Q: The target is bacterial phosphopantetheine adenylyltransferase: MKAIYPGSFDPVTNGHIDIVKRASEFFDEIIVAVMINSKKQYLFSLKERRKLIEDSFENNKKVKVDTFEGLLVDYMREHNYRAIIKGLRTVTDFGYEAQMALTNKNLYKESETFFIHSQEKYSFLSSSIVKEVYLNDGKLSNYIPDHVEKALLEKIQTTKND

The starting minibinder is: SSLLENDKELMRDLEIAYNLAKLGRLSEEVKEVYTMFAKGTKNRSKKAIKKLKKELKEKGGNPEIAKLLKEKIKARKKLIKMSKKVLKVLAQ

In silico complex, binder last:
Amino acid sequence: MKAIYPGSFDPVTNGHIDIVKRASEFFDEIIVAVMINSKKQYLFSLKERRKLIEDSFENNKKVKVDTFEGLLVDYMREHNYRAIIKGLRTVTDFGYEAQMALTNKNLYKESETFFIHSQEKYSFLSSSIVKEVYLNDGKLSNYIPDHVEKALLEKIQTTKND
Amino acid sequence: SSLLENDKELMRDLEIAYNLAKLGRLSEEVKEVYTMFAKGTKNRSKKAIKKLKKELKEKGGNPEIAKLLKEKIKARKKLIKMSKKVLKVLAQ
């Protein structure tokens, strides 16, 4: 069975990578599906976000990277995908994610959402936290891949020069 | 342009920070990270509001644009308020 792991991944973090690695123990293939949402402002382009993810999983043949725009359930129906993987950091995430899972089930009744609880060390971690720390000249080197940190430092320098 | 989905994600992270800080479950490293996050979110939201108010003056003649810009301003004000709450709890 194939499973979909949707998100913006702006950028991908060790929290995301941990979820994918653990999900790959239960599914034959994990599709990391990079979302295009016109209501979001991204630090990295779609091409950059895709590349950063691909470079994070080059040694895992179960992982594929794809992109989509619009409703997740429409993308899933088009490809006959049924399984959604979502990470949970705390109870705060569960309330939001449970409502999204119910909505997705109502829109695509053949779908199911599988939750994987983040390791405690990643419970504080999000792409937004990472971006903020690096914008303020901090580092979270143990929480992102080296190639992601390099891309952040380069992108943040360009953003400050604007 | 400011996006509602980005603001929702920031709000969730601020809510997580608030709840974990109240439970006393934060290491000093994570307290520093959340302090930086909340201060940064507050300061950038203030800057964003200034830019959005200027844009509202320039483009607010279109009712749909004015409505969108006002919603973005309101979302940023909520982020500032929550950021201040988080900073207060982290300082305890």

A: All structures and outcomes here are predictions, with no experiment behind them.

Q: Binder R12, in helix 1, rests against target Y96 and forms a salt bridge with target E97. Is R12K likely to harm binding?

A: No, it is predicted to be neutral, so the starting design stays. The lysine pairs with target D93 instead, close to the like charge of target R89. One salt bridge probably substitutes for the other.

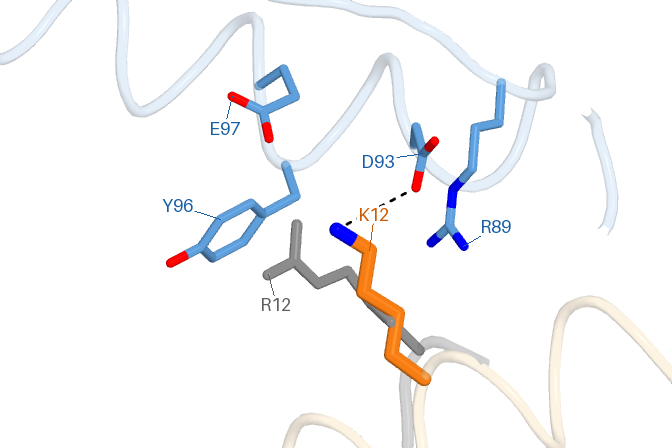
R12K near target R89, D93, Y96 and E97, with the old side chain gray, the new one orange and target residues blue. Throughout, dashed lines are the polar contacts of just the one model drawn; the description keeps to bonds found in a majority of the models.

Q: Binder L3, in the opening loop, touches target K39, while Y34 in helix 2 lies against target F124 and I129. Does L3E with Y34I raise binding?

A: It doesn't; predicted binding is flat, and neither mutation is kept. E3 has no steady partner and I34 only grazes target F124. New contacts may compensate, including a hydrogen bond from binder S2 to the backbone of target K39.

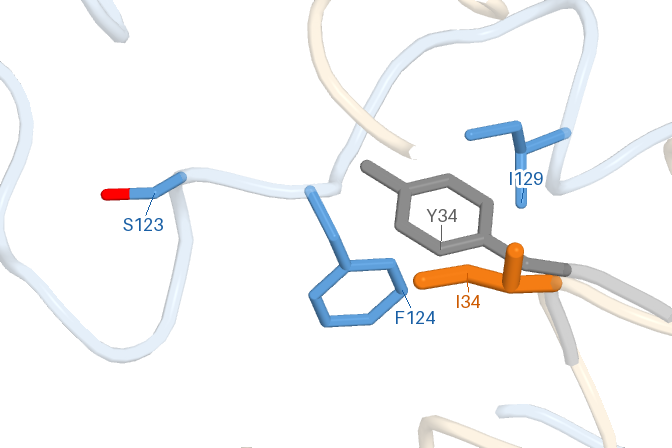
Y34I with target S123, F124 and I129.

Q: Binder F37, in helix 2, sits against target S128, I129 and E132. How would F37M change the interaction?

A: It is predicted to weaken it, so F37 stays. Methionine still reaches target I129 and E132 but loses S128. A flexible chain probably covers this surface less well than a broad ring.

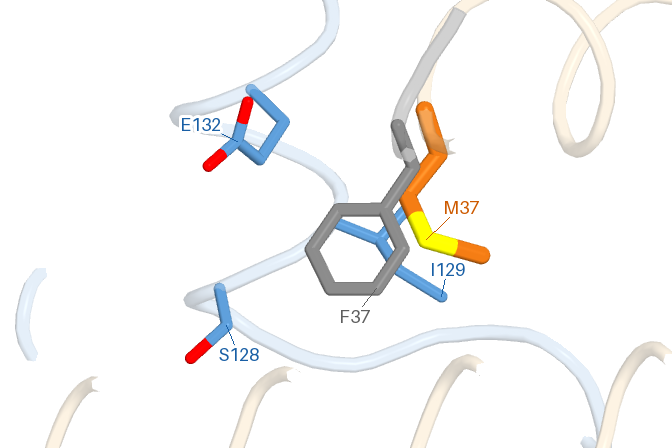
F37M with target S128, I129 and E132.

Q: Binder S1, at the tip of the loop, has no steady target contact. Is S1E an upgrade?

A: No, more of a sidegrade in the predictions, and it is dropped. The glutamate finds no partner either, which may be why its charge matters little.

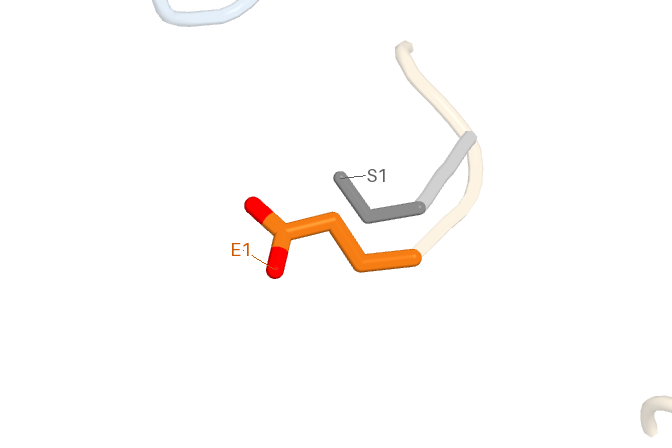
S1E, with no target residue close enough to be drawn.

Q: Returning to binder L3, which leans on target K39, what is the expected effect of L3N?

A: It is expected to enhance binding, making this the best design so far. N3 hydrogen-bonds to the backbone of target K39 and nestles against K40 and Q41. Its amide can donate a hydrogen bond, unlike the leucine or glutamate side chain, which plausibly explains the gain. Elsewhere, binder L10 meets target E132, and binder R12 loses its salt bridge.

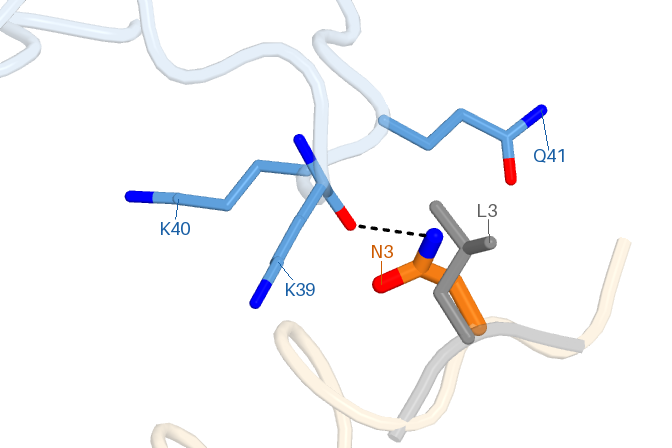
L3N with target K39, K40 and Q41, the old binder laid onto the new pose.

Q: Binder L10, in helix 1, now touches target E132. Binder R44, in helix 2, forms a salt bridge with that glutamate and touches target L135. Is L10I with R44E likely to be harmful?

A: Yes, it is predicted to be harmful, and both are discarded. I10 merely brushes target S128, while E44 puts a negative charge beside target E132. Repulsion is a plausible cause, though the lost leucine contact may contribute.

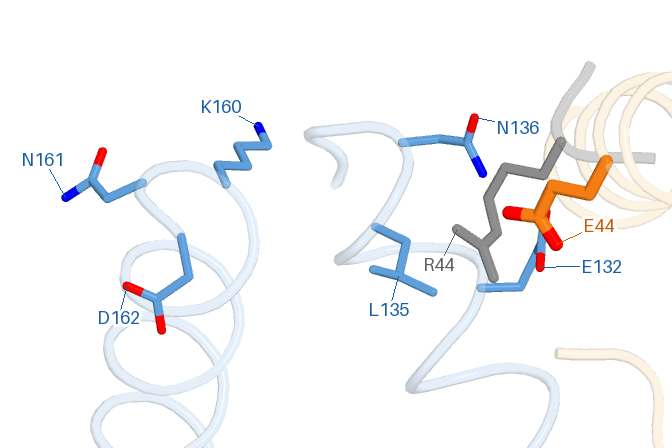
R44E with target E132, L135, N136, K160, N161 and D162.

Q: Binder L20, in helix 1, contacts target T90, and binder E28 in helix 2 has no lasting target contact. Does L20E with E28K raise binding?

A: It does in the predictions, and this candidate becomes the best design so far. E20 still contacts target T90, and K28 stays unengaged. Target N136 gains a hydrogen bond with the backbone of binder G40 and a contact with binder R44. The mutated residues' own contacts don't explain the gain, and neither can be credited alone.

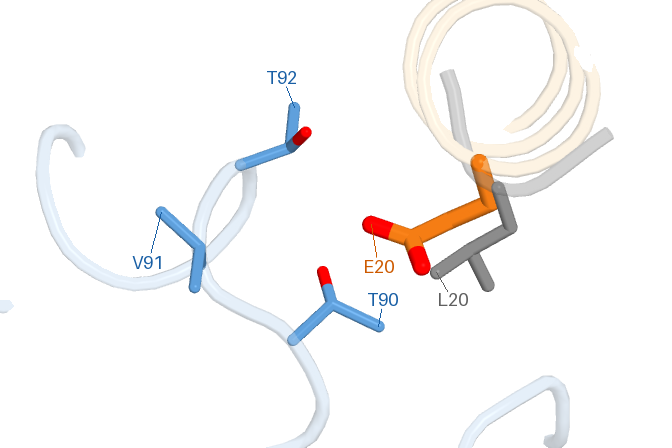
L20E with target T90, V91 and T92.

Q: Binder E9, in helix 1, forms a salt bridge with target K40, and binder E20 touches target T90. How would E9D with E20L change the interaction?

A: It would be expected to weaken it, so both glutamates stay. D9 keeps the bridge and L20 keeps the contact, but the two recent contacts with target N136 disappear. That hints that glutamate at position 20 helps, although the shorter D9 could also be responsible.

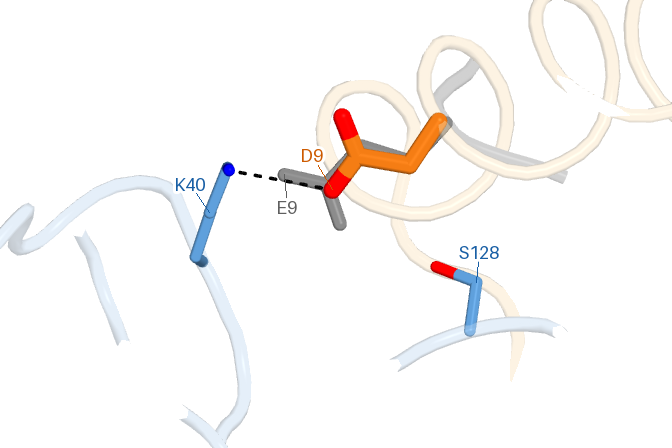
E9D with target K40 and S128.

Q: Binder N6, in helix 1, rests on target Q41 and hydrogen-bonds to its backbone. Binder R44 pairs with target E132 and touches L135 and N136. Is N6D with R44V an upgrade?

A: No, a predicted downgrade, and neither is kept. D6 only skims target K40 and Q41, and V44 has no steady partner. Binder S1 and G40 also lose hydrogen bonds to the target. Aspartate lacks the amide's hydrogen-bond donor, and valine lacks arginine's reach and charge, so either could account for the decline.

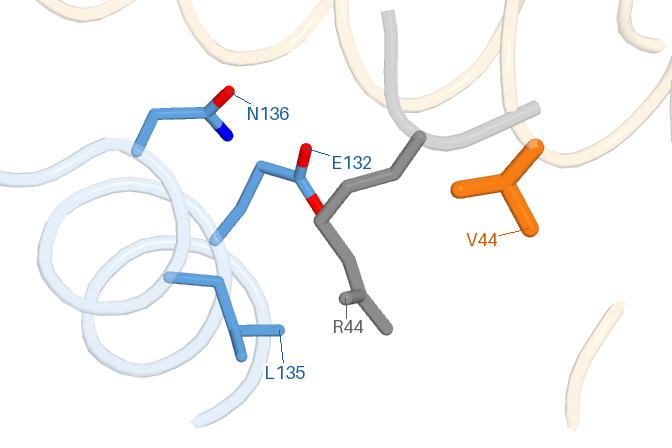
R44V with target E132, L135 and N136.

Q: Binder E9 pairs with target K40, and binder E29 in helix 2 touches and hydrogen-bonds to target Y143. What is the expected effect of E9W with E29D?

A: It is expected to have essentially no effect, and neither is adopted. W9 lies against target K40 without a salt bridge, and D29 scarcely reaches Y143. Packing by the large ring may offset the lost polar contacts, or those contacts may contribute little.

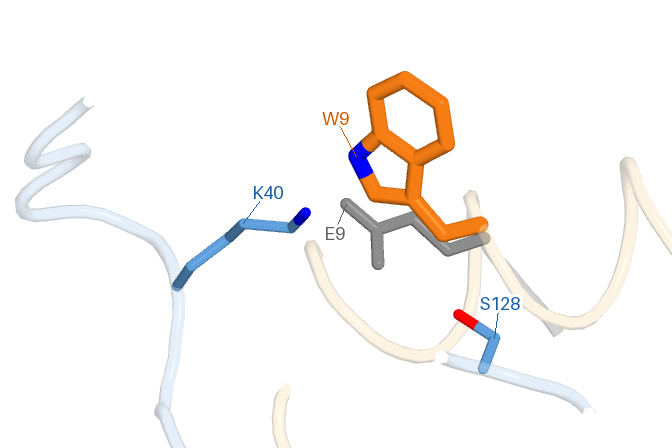
E9W with target K40 and S128.

Q: Binder I16, in helix 1, sits against target T92, and binder M36, in helix 2, against target V133. Is I16V with M36Q likely to harm binding?

A: No, it is modelled as neutral, and the best design so far is unchanged. V16 touches target T90 and T92, and Q36 still meets V133, though binder G40 loses its hydrogen bond to target N136. Both replacements probably preserve enough packing to be tolerated.

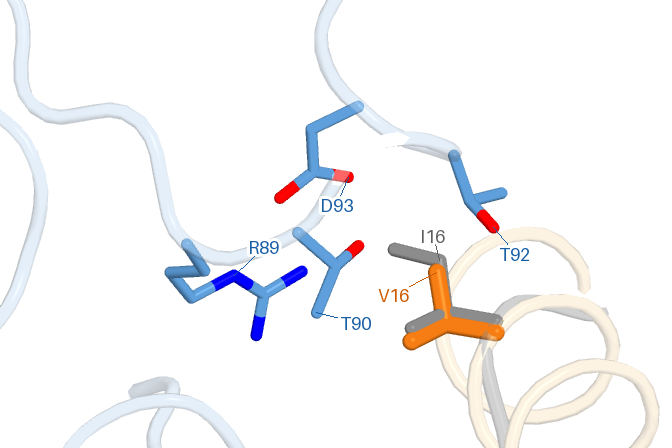
I16V with target R89, T90, T92 and D93.

Q: Binder D13, in helix 1, forms a salt bridge with target R89, hydrogen-bonds to S126 and touches I129. Binder G40, in helix 2, has that backbone hydrogen bond to target N136. Does D13E with G40A raise binding?

A: It is predicted to, and both mutations join the best design so far. E13 keeps the links to target R89 and S126 but leaves I129. A40 trades the backbone bond for packing against target E132 and N136, and binder T41 gains a hydrogen bond to E132. The longer acid may reach its partners more comfortably, and alanine may fill a small gap while steadying the helix, but their contributions can't be separated.

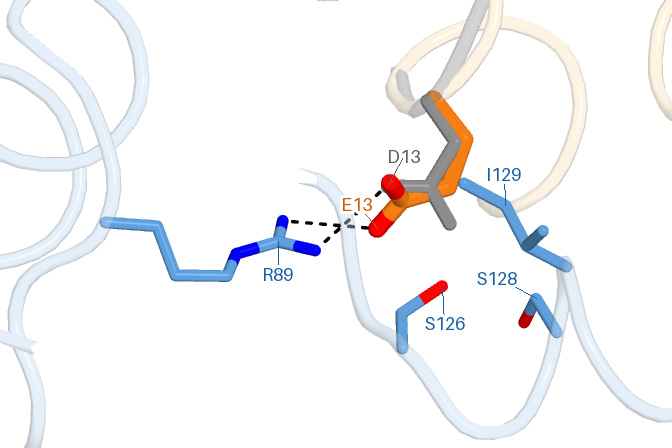
D13E with target R89, S126, S128 and I129.

Q: Binder R12 lies against target Y96, and binder A40 against target E132 and N136. How would R12M with A40N change the interaction?

A: It would weaken it, according to the predictions, so both are dropped. M12 still touches target Y96. N40 hydrogen-bonds to the side chain and backbone of target E132 and touches N136, but binder T41 loses its bond to E132, and binder R44 its contact with N136. The larger asparagine may disturb its neighbors, though removing the charge at position 12 could also matter.

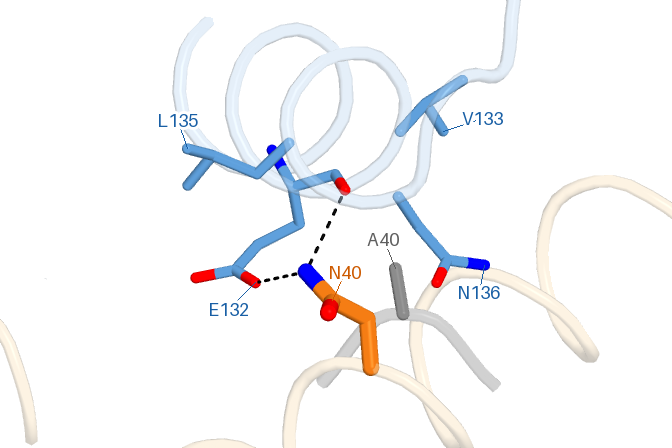
A40N with target E132, V133, L135 and N136.

Q: Binder E5, in helix 1, rests against target K39 and K40, while binder R76, in helix 3, has no lasting target contact. Is E5L with R76Q an upgrade?

A: No, it is a computed downgrade, so E5 and R76 stay. L5 touches the same lysines and Q76 remains unengaged, while binder R44 slips away from target L135 and N136. An acid probably suits two lysines better than leucine does, but an indirect effect of R76Q is also possible.

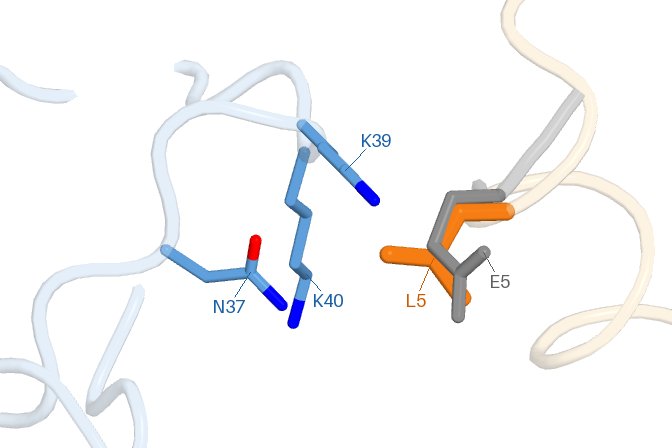
E5L with target N37, K39 and K40.

Q: Binder S2, in the opening loop, grazes target Q41, and binder E13 pairs with target R89 and hydrogen-bonds to S126. What is the expected effect of S2N with E13S?

A: It is expected to diminish binding, and neither is retained. N2 likewise just grazes target Q41, while S13 loses both polar links and only brushes target S126 and S128. The short, uncharged serine is the likelier cause, though no candidate tests it alone.

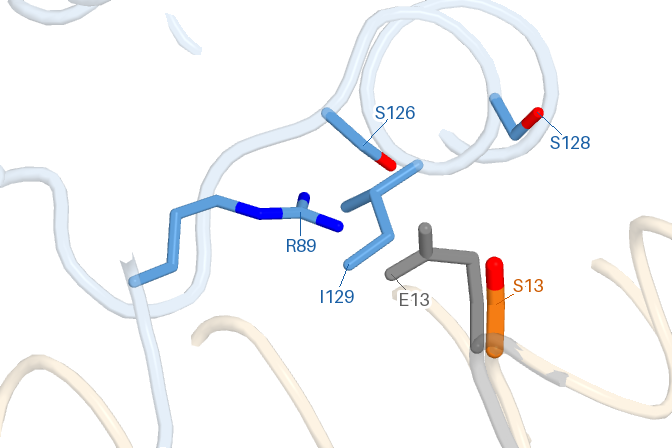
E13S with target R89, S126, S128 and I129.

Q: Which design is best overall?

A: The candidate carrying L3N, D13E, L20E, E28K and G40A. It is predicted to be far better than the start, with a confidently modelled interface. Its sequence is: SSNLENDKELMRELEIAYNEAKLGRLSKEVKEVYTMFAKATKNRSKKAIKKLKKELKEKGGNPEIAKLLKEKIKARKKLIKMSKKVLKVLAQ

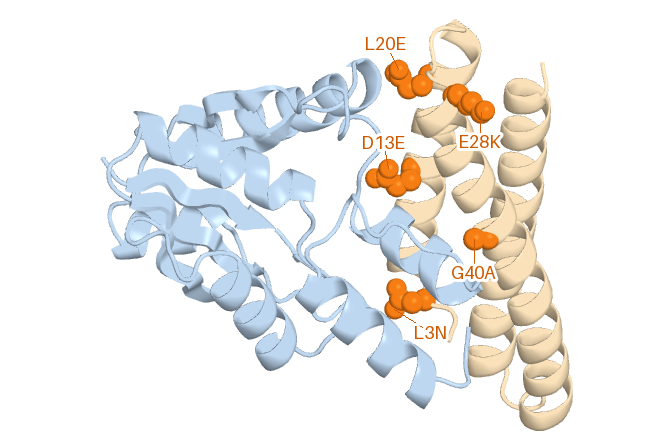
The whole final complex, with the target pale blue, the binder pale orange and the side chains that differ from the start as orange spheres.

Q: What does this target want from a binder?

A: Along the target's K39 to Q41 loop, the predictions favor amides that hydrogen-bond to the backbone, most clearly binder N3 and probably N6, with an acid at position 5 beside the lysines. In helix 1, they favor glutamate at 13, facing target R89 and S126. In helix 2, they favor an aromatic ring at 37 over target I129, a small alanine at 40, and arginine at 44 to pair with target E132. Binder V30, V33 and Y34 cover target F124. Binder E20 and K28 are favored together, for unclear reasons, while positions 1, 16 and 36 appear more tolerant.

The predictions argue against methionine at 37. Less certainly, because these mutations come paired with others, they also argue against aspartate at 6, a short neutral residue at 13, a bulkier amide at 40, and removing or reversing the positive charge at 44.